User: This site on an endonuclease mixes acidic and basic side chains with patches of hydrophobic surface. How can a small helical binder cover the oily parts without leaving buried charges unpaired?

The target sequence: MAFKKRYFKKKENILKGTPYDSMLEKKLHETKLSNARFHCKEDKIYYEVPHTYEPDFVIEKDGITYFIETKGRFRDSTEARKYLFIRDFLPENSELVFIWEKNGTVFPFAKRRKDGTKATHQEWADKQGFRHWVQDQFNEELL

The starting minibinder: QELIIAILKIQIAILRAIIKAFRAKNPPKHDDDFGGDGTPADATTKRLYEMKTRLLAKLKAAQ

Modelled complex:
């Protein structure tokens, strides 16, 4: 236990001030991979993990498909960001809209503004360019 | 009326292609969507989707 702990600290100190995260990387880049590029930003590869989305409600009206998400609040910023990607992949002649449970619900993890307030879900939707309503204000004719 | 509908559908298809091209180069950032103070809004994405909304409204009205 104590020997293993000292070994790890010694290894980390050896890497201090270097670009390497492990002794393996350092050793190889100094020897057998000396001609390789190492963690170059220009070498990044984009990849995708496919996901699906099942809308809460769908209305087809006058040749347009409306996907409707009903929401009380987002759990976190990752959930909200998901809808930005969903919107980018919608079928032609369709729109994603939100119906909120309540007006003024504070967006989770929002930073406090200079006036002491935090952004609301309504402000987020406005900022992102979604059409949205609070449930009491919604009816199908608004679509 | 059928000509107007066809033109609007073409405009929406073109706009969708423009949006997809822009978003591929400017994907949503994790932190930029939620910081009202000092986090830049993606005003271009907002404007493009508001344009799509207006075109969809015109298409609906023409049908």
């Amino acid at each position: 236990m104590a020997f293993k702990k000292r070994y790890f600290k010694k290894k980390e100190n050896i890497l201090k001030g270097t670009p390497y995260d492990s002794m393996l990387e350092k050793k190889l880049h100094e020897t057998k991979l000396s001609n390789a590029r190492f963690h170059c930003k220009e070498d990044k590869i984009y990849y995708e993990v496919p996901h699906t989305y099942e809308p809460d409600f769908v209305i087809e009206k006058d040749g347009i498909t409306y996907f409707i998400e009903t929401k009380g609040r987002f759990r976190d910023s990752t959930e909200a960001r998901k809808y930005l990607f969903i919107r980018d992949f919608l079928p032609e002649n369709s729109e994603l809209v939100f119906i909120w449970e309540k007006n003024g619900t504070v967006f989770p993890f929002a930073k406090r503004r200079k006036d002491g307030t935090k952004a609301t879900h309504q402000e987020w939707a406005d900022k992102q360019g979604f059409r949205h309503w609070v449930q009491d204000q919604f009816n199908e004719e608004l679509l | 009326q059928e000509l107007i509908i066809a033109i609007l559908k073409i405009q929406i298809a073109i706009l969708r292609a423009i949006i997809k091209a822009f978003r591929a180069k400017n994907p949503p950032k994790h932190d930029d969507d939620f910081g009202g103070d000092g986090t830049p809004a993606d005003a271009t994405t907002k404007r493009l989707y508001e344009m799509k909304t207006r075109l969809l409204a015109k298409l609906k009205a023409a049908q």

Model: It has to match both shape and charge, using two helices and the loop between them. Each trial compares a variant with the reference, the best design up to that point. All structures and binding outcomes here come from computational prediction and are not measurements.

User: What does L56R do in the binder's second helix?

Model: Leu56 rests against target Ile64 and Asn93. With arginine, predicted binding is reduced, and no reliable bound arrangement emerges. A charged group probably makes a poor neighbour for the target's nonpolar Ile64.

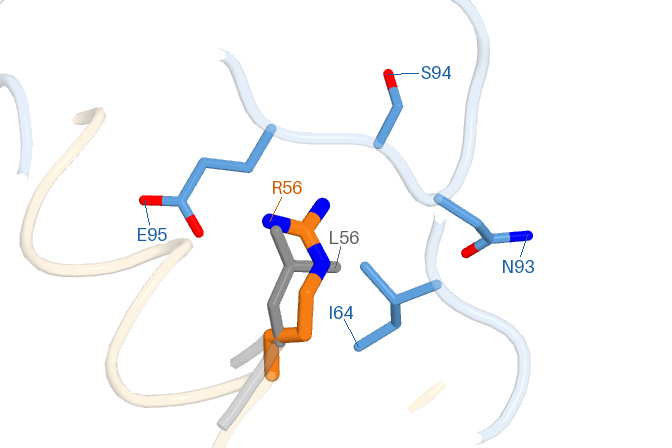
L56R is shown with the old side chain gray, the new one orange, and target Ile64, Asn93, Ser94 and Glu95 blue. The close-ups each come from a single predicted structure, whose polar contacts are dashed; the discussion ignores those that don't recur across predictions.

User: And R23Y, in the first helix?

Model: Binder Arg23 forms a salt bridge with target Asp88. The mutation is predicted to be severely damaging. The variant's placement is uncertain, but neutral tyrosine cannot supply the charge pairing, which is the likely cost.

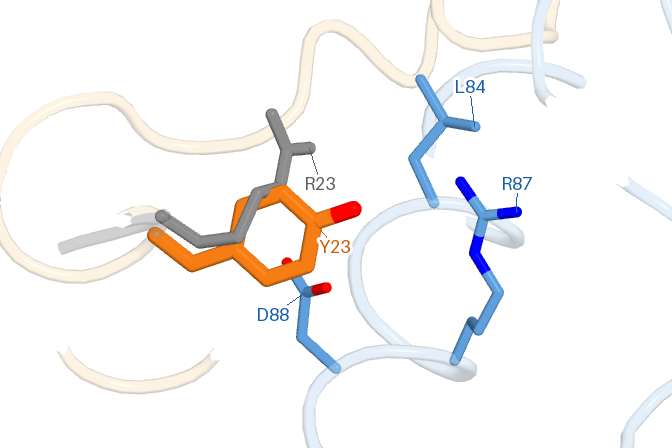
R23Y is overlaid on the reference pose near target Leu84, Arg87 and Asp88.

User: What about H30N together with E50L?

Model: His30 in the binder's loop only grazes target Ser77, Thr78 and Arg81, while Glu50 in its second helix has no lasting partner. The modelled interaction gets much weaker, with no dependable docking. Those sparse contacts don't explain the loss, and neither mutation can be singled out.

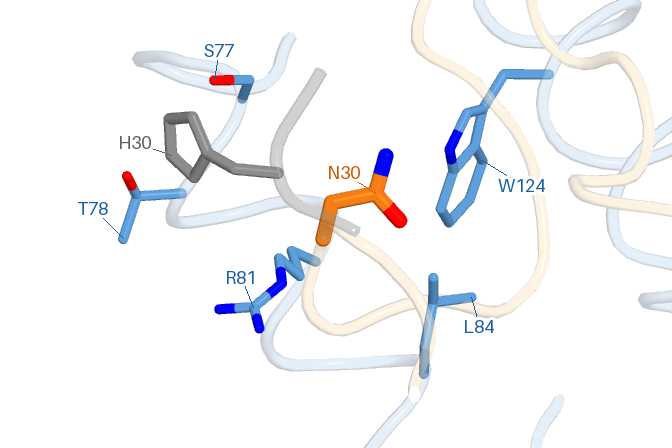
H30N is superimposed on the reference pose beside target Ser77, Thr78 and Arg81.

User: How does the loop respond to P28S?

Model: Binder Pro28 nestles against target Arg81, Leu84 and Phe85, and its backbone hydrogen-bonds to that arginine. Serine reduces predicted binding and leaves the complex ill defined. Being small, polar and more flexible, it may give up both the ring's nonpolar contact and its restraint on the loop.

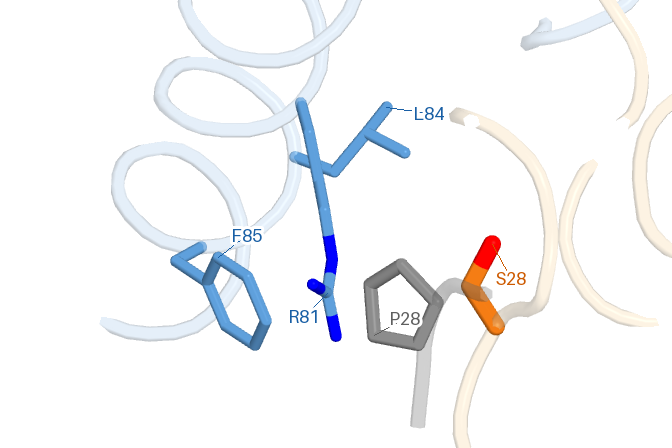
P28S appears with target Arg81, Leu84 and Phe85.

User: What happens with Y49K?

Model: Tyr49, on the binder's second helix, lies against target Arg87 and hydrogen-bonds to target Asp88. Predicted binding is sharply reduced, and the new contacts cannot be trusted. Lysine presumably suffers from bringing a positive charge near an arginine where a flat ring had fitted.

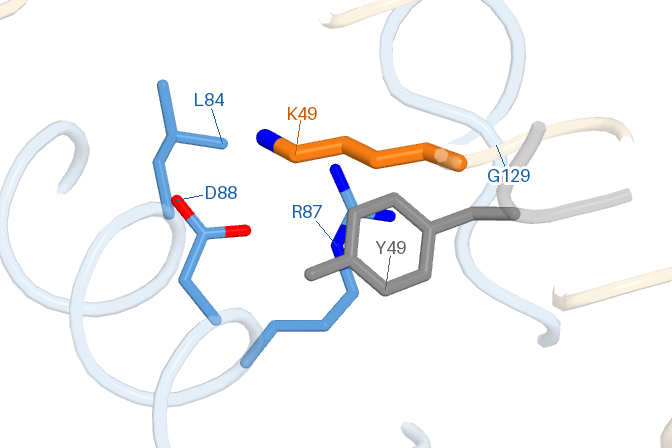
Target Leu84, Arg87, Asp88 and Gly129 are drawn around Y49K.

User: And T45W, one helical turn earlier?

Model: Binder Thr45 just brushes target Arg87. Tryptophan is predicted to be damaging, with no convincing bound position. Its bulk may be hard to accommodate, although so faint an original contact offers little explanation.

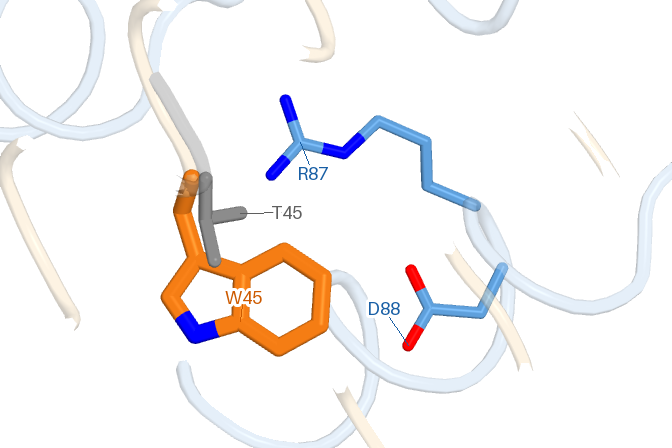
T45W is seen beside target Arg87 and Asp88.

User: What comes of combining R16E and F34L?

Model: Arg16, in the binder's first helix, hydrogen-bonds to the backbone of target Leu90 and leans on target Glu92. Phe34, in the binder's loop, meets target Ser77, Ala80, Phe107 and Trp124. The modelled interaction gets weaker and its geometry becomes uncertain. Glutamate could repel target Glu92, and leucine could fit the aromatic patch less well, but this trial cannot separate the two.

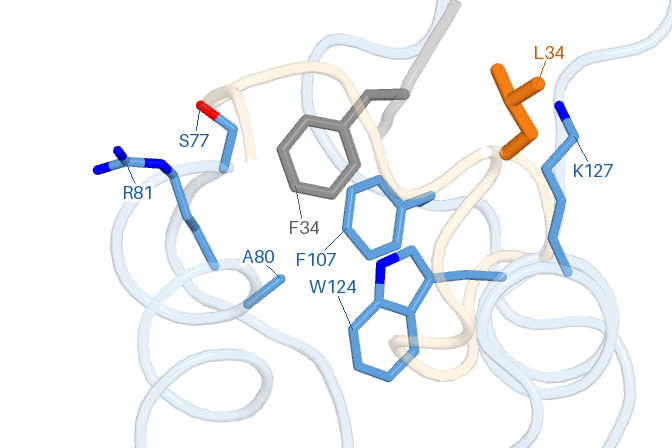
F34L is laid onto the reference pose by target Ser77, Ala80, Phe107 and Trp124.

User: How does the charge reversal D37R fare?

Model: Asp37 sits in the binder's loop without a persistent target contact. Predicted binding is reduced, and the binder has no settled placement. No lost contact accounts for this, though the target's nearby lysines and arginines might repel another positive charge.

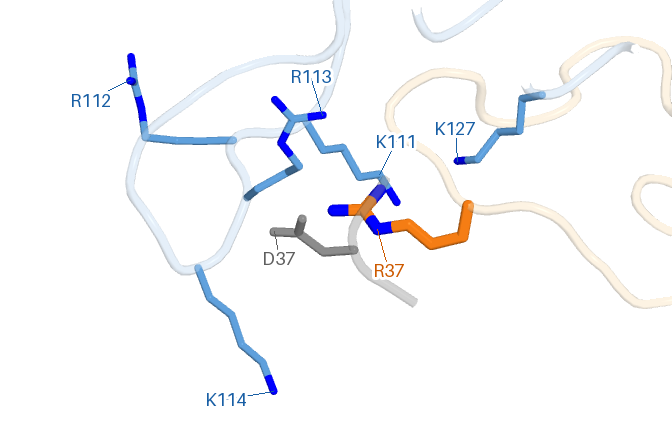
D37R is overlaid on the reference pose with target Lys111, Arg112, Arg113, Lys114 and Lys127.

User: What about T53K in the second helix?

Model: Binder Thr53 hydrogen-bonds to target Glu95 and touches target Arg131. Lysine weakens the modelled interaction, leaving no trustworthy structure. It could in principle pair with the glutamate, but may be too long and too close to the arginine's like charge.

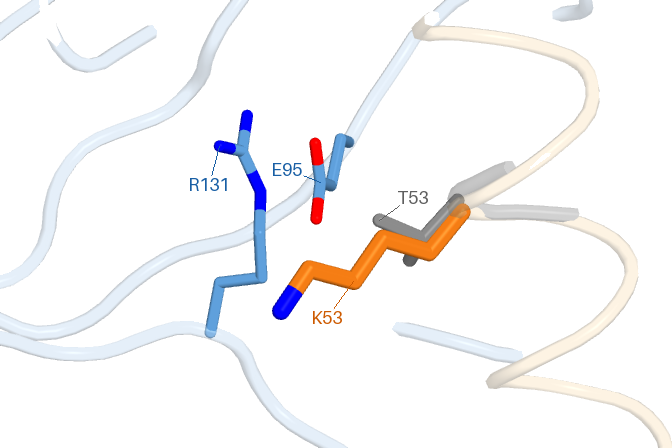
T53K is placed on the reference pose next to target Glu95 and Arg131.

User: What do I12L and F34I do together?

Model: Ile12, in the binder's first helix, skims target Asn93, while binder Phe34 sits against target Ser77, Ala80, Phe107 and Trp124. Predicted binding is improved, and this variant replaces the starting design as the reference. Binder Leu12 remains marginal, whereas Ile34 gives up target Ala80 and adds Phe109 and Ala110. The branched side chain may suit this hydrophobic patch better, though neither mutation is tested alone.

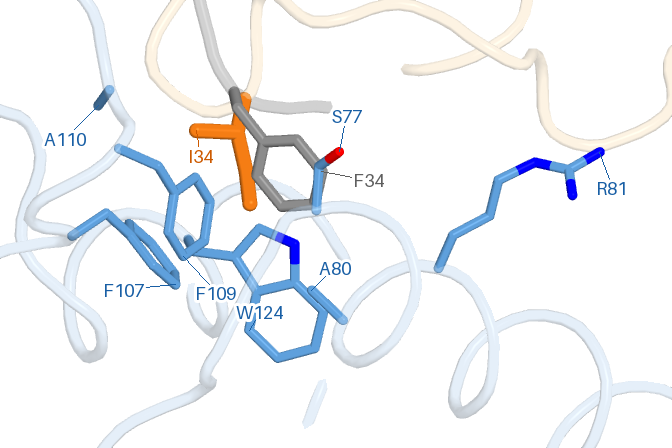
F34I is shown among target Ala80, Phe107, Phe109, Ala110 and Trp124.

User: What is the effect of I19K?

Model: Ile19, on the binder's first helix, makes only glancing contact with target Asp88. Lysine is predicted to be strongly damaging, and no reliable complex forms in the model. That contact doesn't explain the result; perhaps isoleucine supports the binder's own fold.

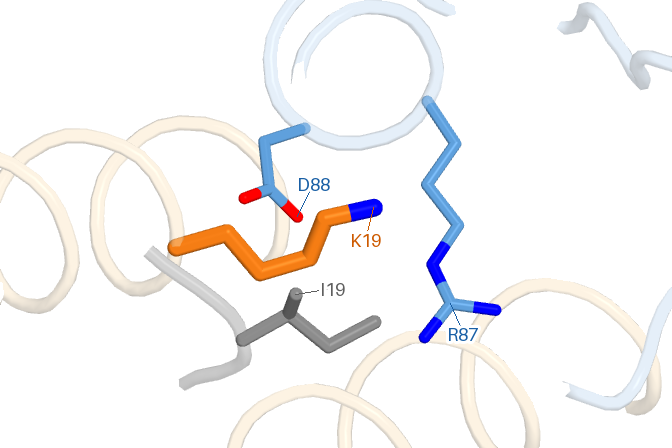
I19K appears near target Arg87 and Asp88.

User: And K60L, near the end of the second helix?

Model: Binder Lys60 touches target Lys61, Asp62, Ile64 and Leu143, placing two positive charges close together. With leucine, the modelled interaction gets weaker. Leu60 keeps target Lys61 and Ile64 but loses the other partners, and binder Ile34 parts from target Phe109. Despite some gains elsewhere, losing a favorable charge beside target Asp62 may outweigh relieving the repulsion.

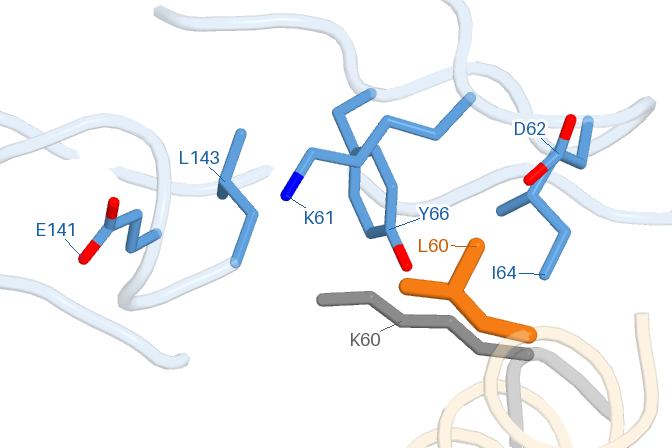
K60L is drawn with target Lys61, Asp62, Ile64 and Leu143.

User: What does D42E change?

Model: Asp42, early in the binder's second helix, has no regular partner on the target. The mutation is predicted to be advantageous and joins the reference. Glu42 hydrogen-bonds to target Gln128, probably because the extra methylene gives its carboxylate enough reach. Elsewhere, binder Lys46 gains contact with target Gly129, while binder Gln63 loses its hydrogen bond to the backbone of target Asp62.

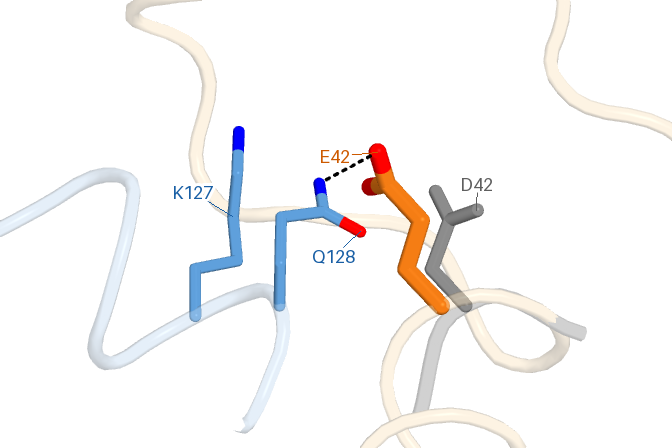
D42E is shown beside target Lys127 and Gln128.

User: And E42L at that same position?

Model: Binder Glu42 holds the hydrogen bond to target Gln128. Leucine greatly reduces predicted binding, and the docking becomes unreliable. Since aspartate also lacks that bond, part of the penalty may come from removing a negative charge near target Lys127.

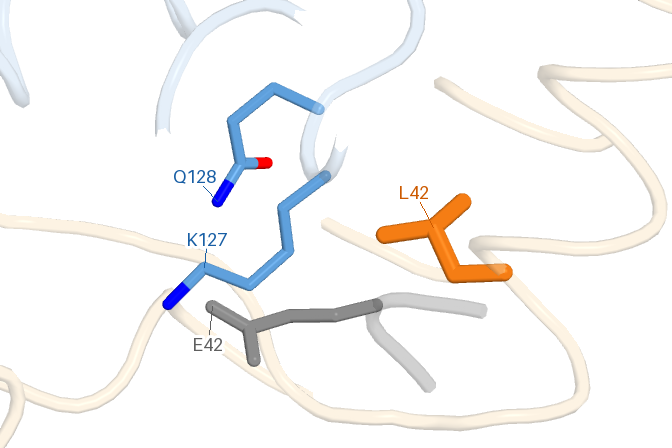
E42L is superimposed on the reference pose by target Lys127 and Gln128.

User: How about K29Q in the loop?

Model: Binder Lys29 hydrogen-bonds to target Arg81 through its backbone. Predicted binding is essentially unchanged, so the reference keeps lysine. Gln29 has only light contact with that arginine, suggesting that neither the lysine's charge nor this particular bond is critical.

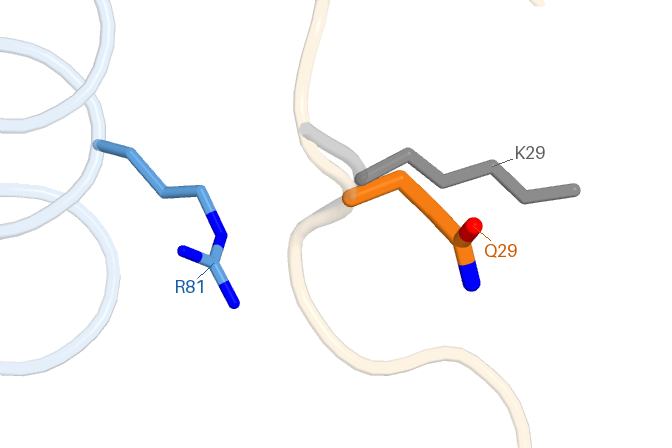
K29Q is pictured with target Arg81.

User: What does R23Y do on the current reference?

Model: Binder Arg23 still pairs with target Asp88. The modelled interaction again gets far weaker, with no well-defined pose. The mutations adopted since the earlier trial apparently cannot make up for that salt bridge.

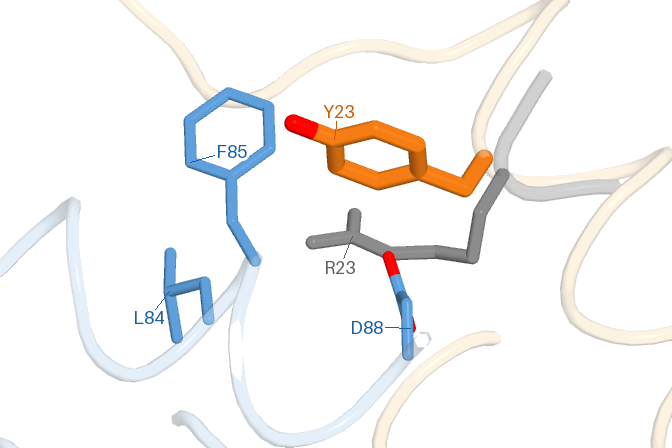
R23Y is seen with target Leu84, Phe85 and Asp88.

User: What follows from G38P?

Model: Gly38, in the binder's loop, scarcely reaches target Lys127. Proline improves predicted binding and is carried forward. Its ring lies against that lysine, which now also forms a salt bridge with binder Glu42, although binder Arg16 loses one with target Glu92. Proline plausibly adds contact surface while stiffening the loop in a useful shape.

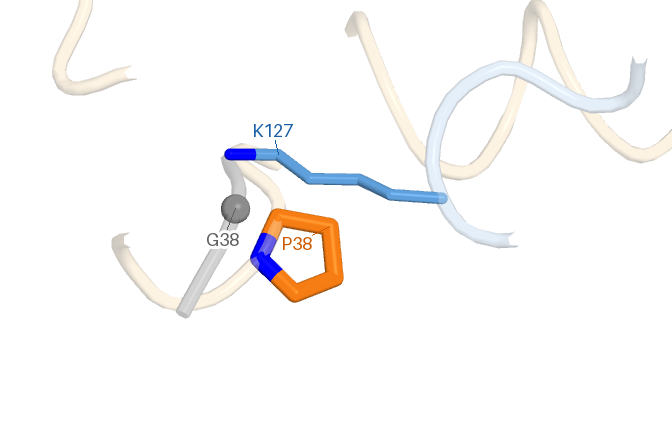
G38P is displayed next to target Lys127.

User: And I34P combined with T45S?

Model: Binder Ile34 contacts target Phe107, Phe109, Ala110 and Trp124, and its backbone hydrogen-bonds to target Lys127. Binder Thr45 lightly touches target Arg87. The pair is predicted to be damaging, so the reference stands. Ser45 keeps the faint contact, while Pro34 gains target Ala119 but loses Phe109 and the bond to Lys127. Binder His30 also loses its backbone bond to target Arg81, though binder Asp31 gains a salt bridge with target Lys127. Proline may reshape the loop unfavorably, but serine's share is unknown.

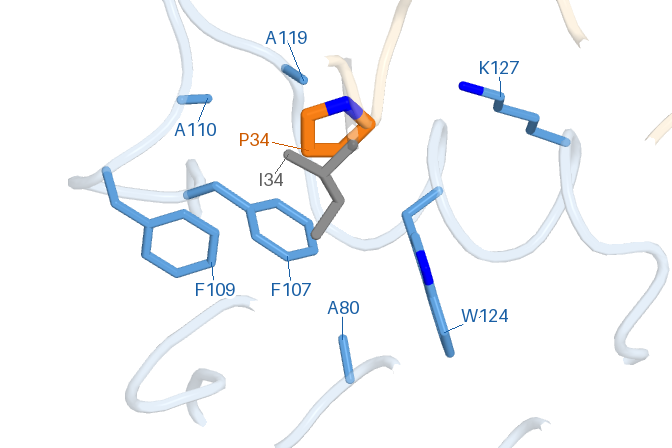
I34P is shown among target Phe107, Phe109, Ala119, Trp124 and Lys127.

User: Which design comes out best overall?

Model: The one carrying I12L, F34I, G38P and D42E. Its predicted binding is greatly improved over the start, and its interface is modelled with confidence.

Its sequence: QELIIAILKIQLAILRAIIKAFRAKNPPKHDDDIGGDPTPAEATTKRLYEMKTRLLAKLKAAQ

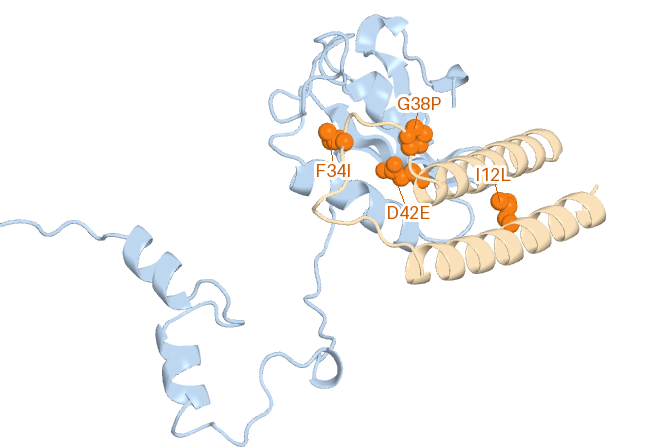
The whole final complex has the target in pale blue and the binder in pale orange, with side chains that differ from the start as orange spheres.

User: So what does this target want from a binder?

Model: On the helices, the predictions favor arginine at binder position 23 to pair with target Asp88, and tyrosine at 49 to meet target Arg87 and Asp88. They also prefer compact threonine at 53 beside target Arg131, nonpolar leucine at 56 against target Ile64, and lysine at 60 near target Asp62. At 42 they favor glutamate, an acid long enough to reach target Lys127 and Gln128.

In the binder's loop, they favor proline at 28 against target Leu84 and Phe85, and proline at 38 against target Lys127. Isoleucine at 34 appears to suit the hydrophobic patch around target Phe107 and Trp124, though its evidence is shared with I12L.

The predictions argue against new positive charges at binder positions 19, 37, 49, 53 and 56, a bulky ring at 45, and the H30N and E50L combination. They also disfavor trading the charged side chains at 23, 42 and 60 for hydrophobic ones, probably because each faces an opposite charge on the target.